User: The target is a HEAT repeat domain-containing protein from Mycobacteroides, possibly just one domain of it.

Target sequence: MTELDHTRVGVDDDEYYTRLDFQPLEKAIPVQDAWLSLMFDTINSMTGAEARSLDDLQVGGSREAVPVLASYLYRIPSRNLQCGILSVLGKKQYRPDSVDALIKAYRDFAGAHDRGGTRMQWYISDAIDGPVSEKQIEEIFGLIDALPNKLDADFLLTAVARTKKQRERAVLLIKEVLESALANNDNPDDPAPVAAGIAVGAAGKLRDPRLYAPLKVMADTPNSWMRDRVKRALAQCEPKRESER

Starting nanobody, numbered sequentially: EVQLQASGGGFVQPGGSLRLSCAASGYIWSIIAIGWFRQAPGKEREFVSAIQRSKFGFTYYADSVKGRFTISRDNSKNTVYLQMNSLRAEDTATYYCAPSHRPGGFGSASAYGYWGQGTQVTVSS

The two are predicted to dock like this:
Amino acid sequence: MTELDHTRVGVDDDEYYTRLDFQPLEKAIPVQDAWLSLMFDTINSMTGAEARSLDDLQVGGSREAVPVLASYLYRIPSRNLQCGILSVLGKKQYRPDSVDALIKAYRDFAGAHDRGGTRMQWYISDAIDGPVSEKQIEEIFGLIDALPNKLDADFLLTAVARTKKQRERAVLLIKEVLESALANNDNPDDPAPVAAGIAVGAAGKLRDPRLYAPLKVMADTPNSWMRDRVKRALAQCEPKRESER
Amino acid sequence: EVQLQASGGGFVQPGGSLRLSCAASGYIWSIIAIGWFRQAPGKEREFVSAIQRSKFGFTYYADSVKGRFTISRDNSKNTVYLQMNSLRAEDTATYYCAPSHRPGGFGSASAYGYWGQGTQVTVSS
């Protein structure tokens, strides 16, 4: 079995990291299994576990495996396998340690894409989204602030919407993203960008009346595939009129 | 072995119900969404519904099925279901599920790959 030294190629080298992903599955599976077996052997040696599959790590496993999972995330020459490891790291039993590793990976995988052109940061943001500490939320705001286009924040938006201490910052960010999505929604075949759908979900989590106006515009926009989701978030953000009741 | 397999089709009277299943297997993890498409004889494959992989499970529906069909996901089994209620003759088709490999355009067949075997749904008196 050939070992690959990822330290000689940047993690954003999509040509290198997608070669296995473009192979027919019958050729790819033995190579995928060999890489996964190396990772499982390392985890089992360090932790006394008996992992034999990613499913074993998703239903069982312990935070002691996080350093190995994070290391193999960079070593495995397959975006598909990287996504499998990210799915494991996102599970509750690996938190909070895994979130710190995922925040680091989010920065490191800037510019990386899977074989279909999806940004690896999309998958990493999905893994981050879940229970996070206020300290980690501050770091995630930093990730969003560093993005050239906040429409690319993906599930980082729903992660920061969990804040208890920085609600004002989260509301202003989500408002900005919703307004930006509206300004860029001129595609008749896709009337709302994916970023808009995620920001709508974050808005529903925040339940802040300042988000009502942009959601109202979205609810009235023709051809929105997300009208039901927008209507729910709109109701959640509706201002209360005590002088009228 | 690795494929998305659609199952649960059958014969049903108008107004009846069926639940289709789409099971992902253990070798494809770069999946953004799972979508359902259908194809009647002599027609192009058309979008039915999709569910995004995320913990929120954002859902999308073709207008022709809204209110009658519900897509859902079983977190513990990585299985996606399509609950089809109030079935009509025009719902007769082979139903396919497939993973999406793109974040946008979930209503377009070109956003999906790894097309598996379909399951036949027939709605007739």

Model: All structures and outcomes here are computed predictions, not experimental measurements.

User: Would a nanobody with Ile28 to Ser, Ile32 to Lys, Phe58 to Leu and Thr59 to Ser outbind the starting design?

Model: Probably not; it is predicted to fall far short. Originally, Ile28 grazes target Asn80, and Ile32 in CDR1 packs against target Thr118 and Trp122. In CDR2, Phe58 meets target Gly197, Ile198 and Arg229, and Thr59's backbone hydrogen-bonds to that arginine. The candidate has no reliable pose, so no single substitution can be blamed.

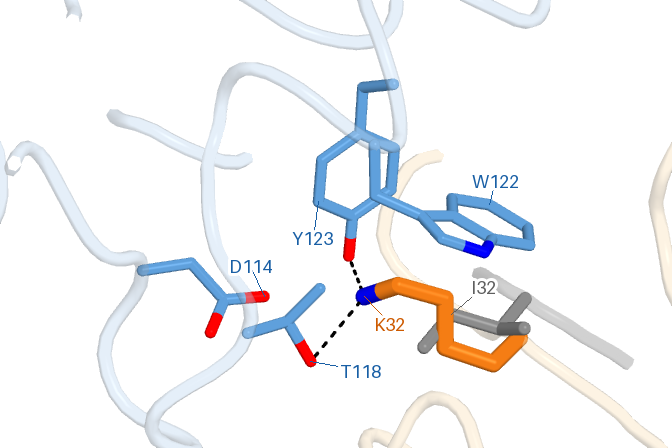
Ile32 to Lys beside target Thr118, Trp122 and Tyr123, with the old side chain gray, the new one orange and target residues blue. The close-ups each come from a single predicted structure, whose polar contacts are dashed; the description keeps to bonds found in a majority of the models.

User: Rate Ile32 to Phe with Tyr114 to Phe.

Model: Very harmful to predicted binding, again with no dependable pose. Phenylalanine may crowd Ile32's site, and it lacks the hydroxyl with which Tyr114 in CDR3 can hydrogen-bond to target Arg115. Either could matter.

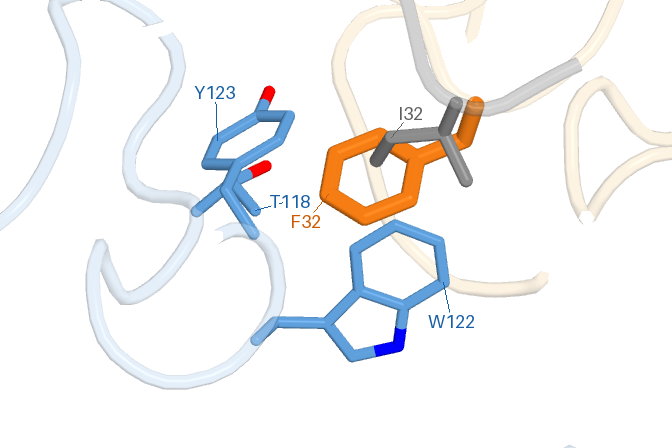
Ile32 to Phe beside target Thr118, Trp122 and Tyr123.

User: If we swap in His101 to Tyr, does the binder hold on any differently?

Model: Yes, its predicted hold is far weaker, and the model cannot place it confidently. His101 in CDR3 bonds to target Thr118 through its backbone, which tyrosine could also do, so the contacts don't explain this.

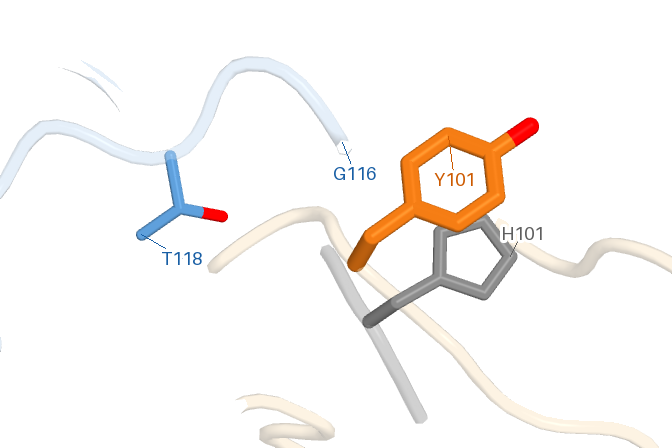
His101 to Tyr near target Gly116 and Thr118.

User: Would Tyr27 to Asp beat the starting design?

Model: Most likely, yes; predicted binding improves, making this the incumbent. Tyr27 in CDR1 packs against target Ile29 and makes a backbone hydrogen bond to target Asn80. Asp27 instead hydrogen-bonds to target Gln32 and rests against Asn80. Nearby, binder Trp29 trades target Leu81 for Gln58 and Ser87, while binder Ser30 loses some contacts but gains a backbone bond to target Tyr123. The benefit may come from the loop resettling.

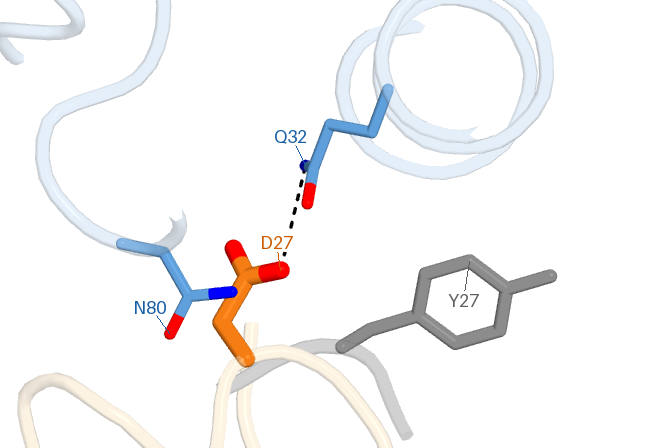
Tyr27 to Asp near target Gln32 and Asn80, with the old binder laid onto the new pose.

User: How do His101 to Phe and Phe106 to Tyr rate together?

Model: Beneficial, the predictions say, and both carry forward. Phe101 keeps the backbone bond to target Thr118. Residue 106, also in CDR3, goes from brushing target Trp225 to having no lasting contact. Binder Lys55 gains target Gly90, while binder Ser54 loses target Trp122. None of this clearly explains the improvement.

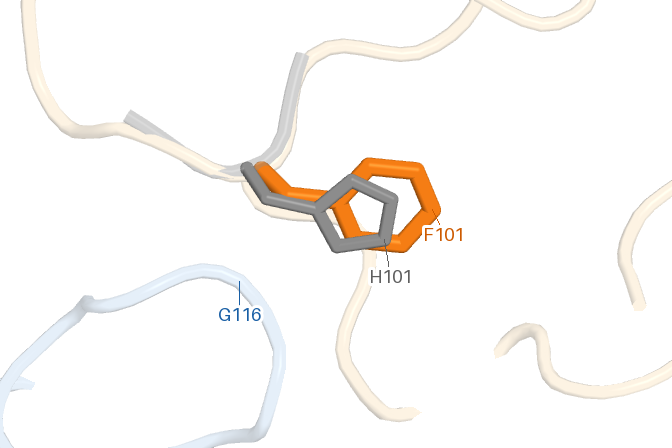
His101 to Phe near target Gly116.

User: Do Trp29 to Tyr and Phe56 to Ser change the hold?

Model: Yes, it is predicted to hold on better, and this becomes the incumbent. Tyr29 gives up target Gln58 and Ser87 but still packs against Leu54, Asn80, Cys83 and Gly84, keeping the backbone bond to Asn80. In CDR2, Phe56 lies against target Phe155 and Thr158, whereas Ser56 only skims Asp129 and Phe155. A smaller ring apparently suffices at 29, though neither substitution earns the credit alone.

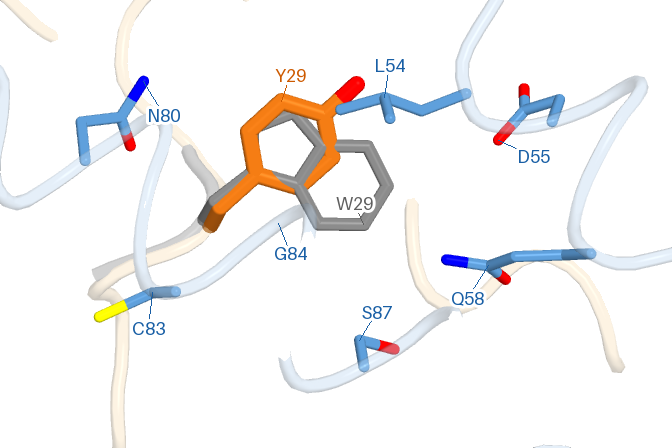
Trp29 to Tyr among target Leu54, Asn80, Cys83 and Gly84.

User: Assuming Ile32 to Tyr were built, would it beat the incumbent?

Model: Probably not; predicted binding is far worse. Ile32 now nestles against target Thr118, Trp122 and Tyr123, and tyrosine keeps only the first two. A long, flat ring seems to fit this aromatic patch less well than a compact, branched side chain.

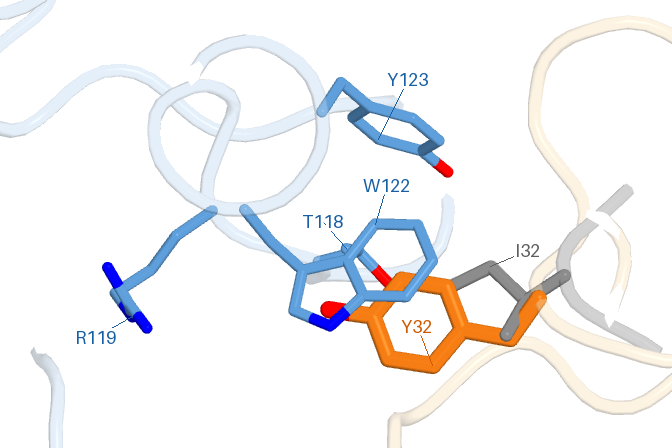
Ile32 to Tyr beside target Thr118, Trp122 and Tyr123.

User: Rate Ile32 to Glu.

Model: Severely harmful, by prediction. Of isoleucine's target partners, only Trp122 remains. Charge is costly to bury without a counterpart, and together with tyrosine's result this suggests that the site needs both nonpolar character and the right shape.

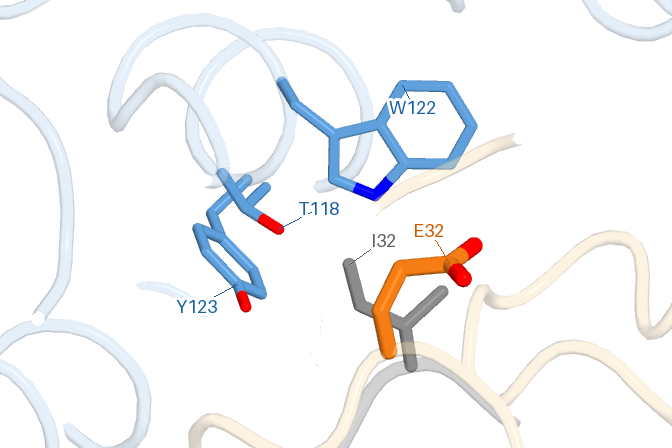
Ile32 to Glu beside target Thr118, Trp122 and Tyr123.

User: Does Ser56 to His make a difference?

Model: Not really; predicted binding is about the same, so Ser56 stays. Where serine hardly reaches the target, histidine hydrogen-bonds to Asp129 and packs against Phe155 and Thr158. The new contacts may merely repay the cost of shedding water.

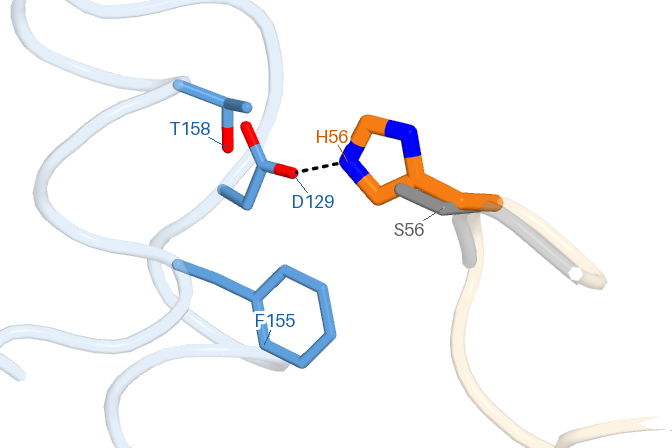
Ser56 to His near target Asp129, Phe155 and Thr158.

User: Would Gly105 to Tyr with Gly107 to Glu beat the incumbent?

Model: Probably not; it is expected to bind worse. These CDR3 glycines scarcely engage the target. Tyr105 brushes target Val194, and Glu107 hydrogen-bonds to target Ser224 and packs against Trp225. But the pose shifts, separating binder Gln52 from target Trp122 and binder Phe58 from target Ile198. The local gains seem to cost more valuable packing.

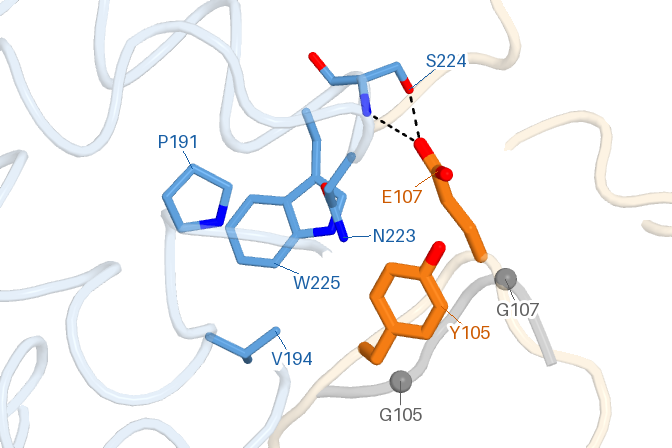
Gly105 to Tyr and Gly107 to Glu near target Val194, Ser224 and Trp225.

User: Rate the reversions Asp27 to Tyr and Tyr106 to Phe.

Model: Harmful, most likely; predicted binding drops. Residue 27 exchanges its bond to target Gln32 for one to the backbone of target Leu20, and packs against Leu25 as well as Asn80. Binder Ile28 loses its backbone bond to target Asn80, which may contribute. Neither residue at 106 makes steady contact, though an indirect effect is possible.

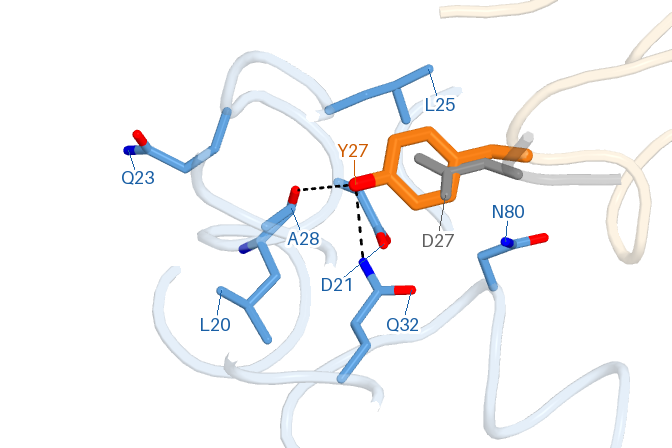
Asp27 to Tyr near target Leu20, Leu25, Gln32 and Asn80.

User: If we swap in Asp27 to Tyr, Arg53 to Phe, Gly104 to Ala and Gly113 to Glu, does the hold change?

Model: Yes, the modelled hold improves, and all four enter the incumbent. Gly113 in CDR3 has no steady contact, but Glu113 forms a salt bridge with target Arg115, to which binder Tyr114 also regains its hydrogen bond. Tyr27 leaves target Gln32 and recovers its original contacts with Ile29 and Asn80. Binder Ser30 regains a hydrogen bond to Asn80 and packing against Cys83, although Ile28 loses its backbone bond. Residues 53 and 104 still only graze target Asp126 and Val194, respectively. The charge pairing is a plausible cause, but is not isolated.

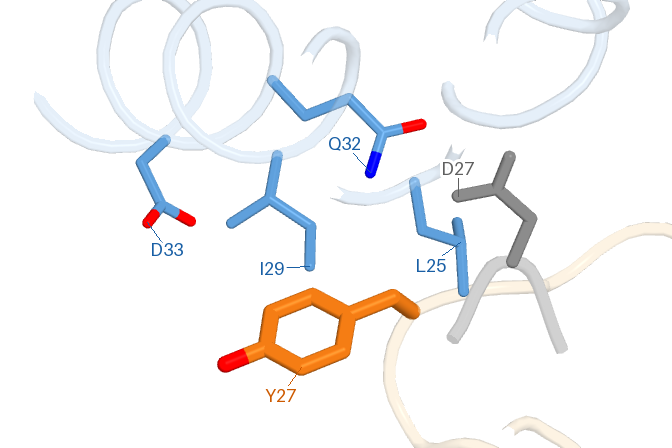
Asp27 to Tyr near target Leu25, Ile29 and Gln32, with the old binder laid onto the new pose.

User: Would Ser30 to Lys, Ile32 to Asn, Phe58 to Tyr and Ala104 to Trp beat the incumbent?

Model: Probably not; it is predicted to be far weaker, with no trustworthy pose. Ser30's small side chain fits against target Asn80 and Cys83, Ile32 fills its aromatic patch, and Phe58 packs against target Phe155, Ile198 and Arg229. Ala104 is marginal. Losing Ile32 is suspect, given the earlier candidates, but added bulk or polarity elsewhere could also hurt.

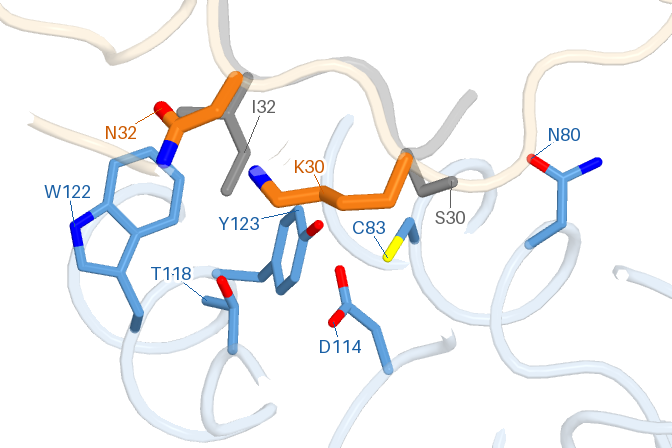
Ser30 to Lys and Ile32 to Asn near target Asn80, Cys83, Trp122 and Tyr123, with the variant laid onto the earlier design's pose.

User: Rate Tyr29 to Ile with Phe101 to Tyr.

Model: Strongly harmful to predicted binding. Tyr29 spans target Leu54, Asn80, Leu81, Cys83 and Gly84; isoleucine touches only Asn80 and loses the backbone bond. Tyr101 keeps its bond to target Thr118 and hydrogen-bonds to Arg115 instead of packing against it. Binder Tyr27, Pro103 and Tyr114 lose contacts too, and a new salt bridge from binder Asp63 to target Arg227 does not compensate. The lost ring at 29 may matter, but Tyr101 also fares badly alone in the starting design.

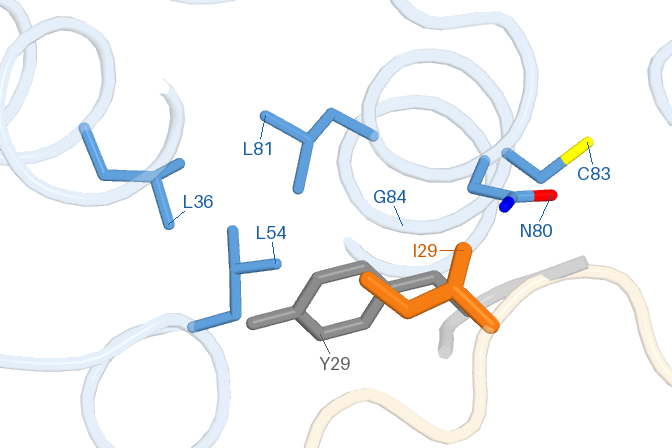
Tyr29 to Ile among target Leu54, Asn80, Leu81, Cys83 and Gly84.

User: Which design comes out best, and what does this target want?

Model: The incumbent, predicted to bind far better than the start, with a confidently modelled interface. It carries Trp29 to Tyr, Arg53 to Phe, Phe56 to Ser, His101 to Phe, Gly104 to Ala, Phe106 to Tyr and Gly113 to Glu.

Final sequence: EVQLQASGGGFVQPGGSLRLSCAASGYIYSIIAIGWFRQAPGKEREFVSAIQFSKSGFTYYADSVKGRFTISRDNSKNTVYLQMNSLRAEDTATYYCAPSFRPAGYGSASAYEYWGQGTQVTVSS

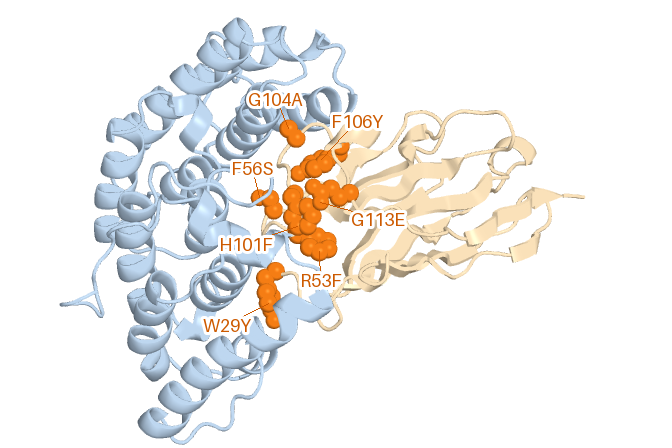
The final complex, with the target pale blue, the binder pale orange and side chains that differ from the start as orange spheres.

The predictions most clearly favor a compact, nonpolar isoleucine at binder position 32, against target Thr118, Trp122 and Tyr123. Around target Asn80, they favor an aromatic ring at 29 and retain a small polar serine at 30, while 27 takes aspartate or tyrosine depending on context. The best design keeps Phe58 against target Phe155 and Ile198, and surrounds target Arg115 with Phe101, acidic Glu113 and hydrogen-bonding Tyr114. Position 56 accepts serine or histidine.

They disfavor rings or charges at 32, tyrosine at 101 and, less certainly, isoleucine at 29. Enlarging both glycines at 105 and 107 also looks unwise, since new contacts are worth little if they displace established ones.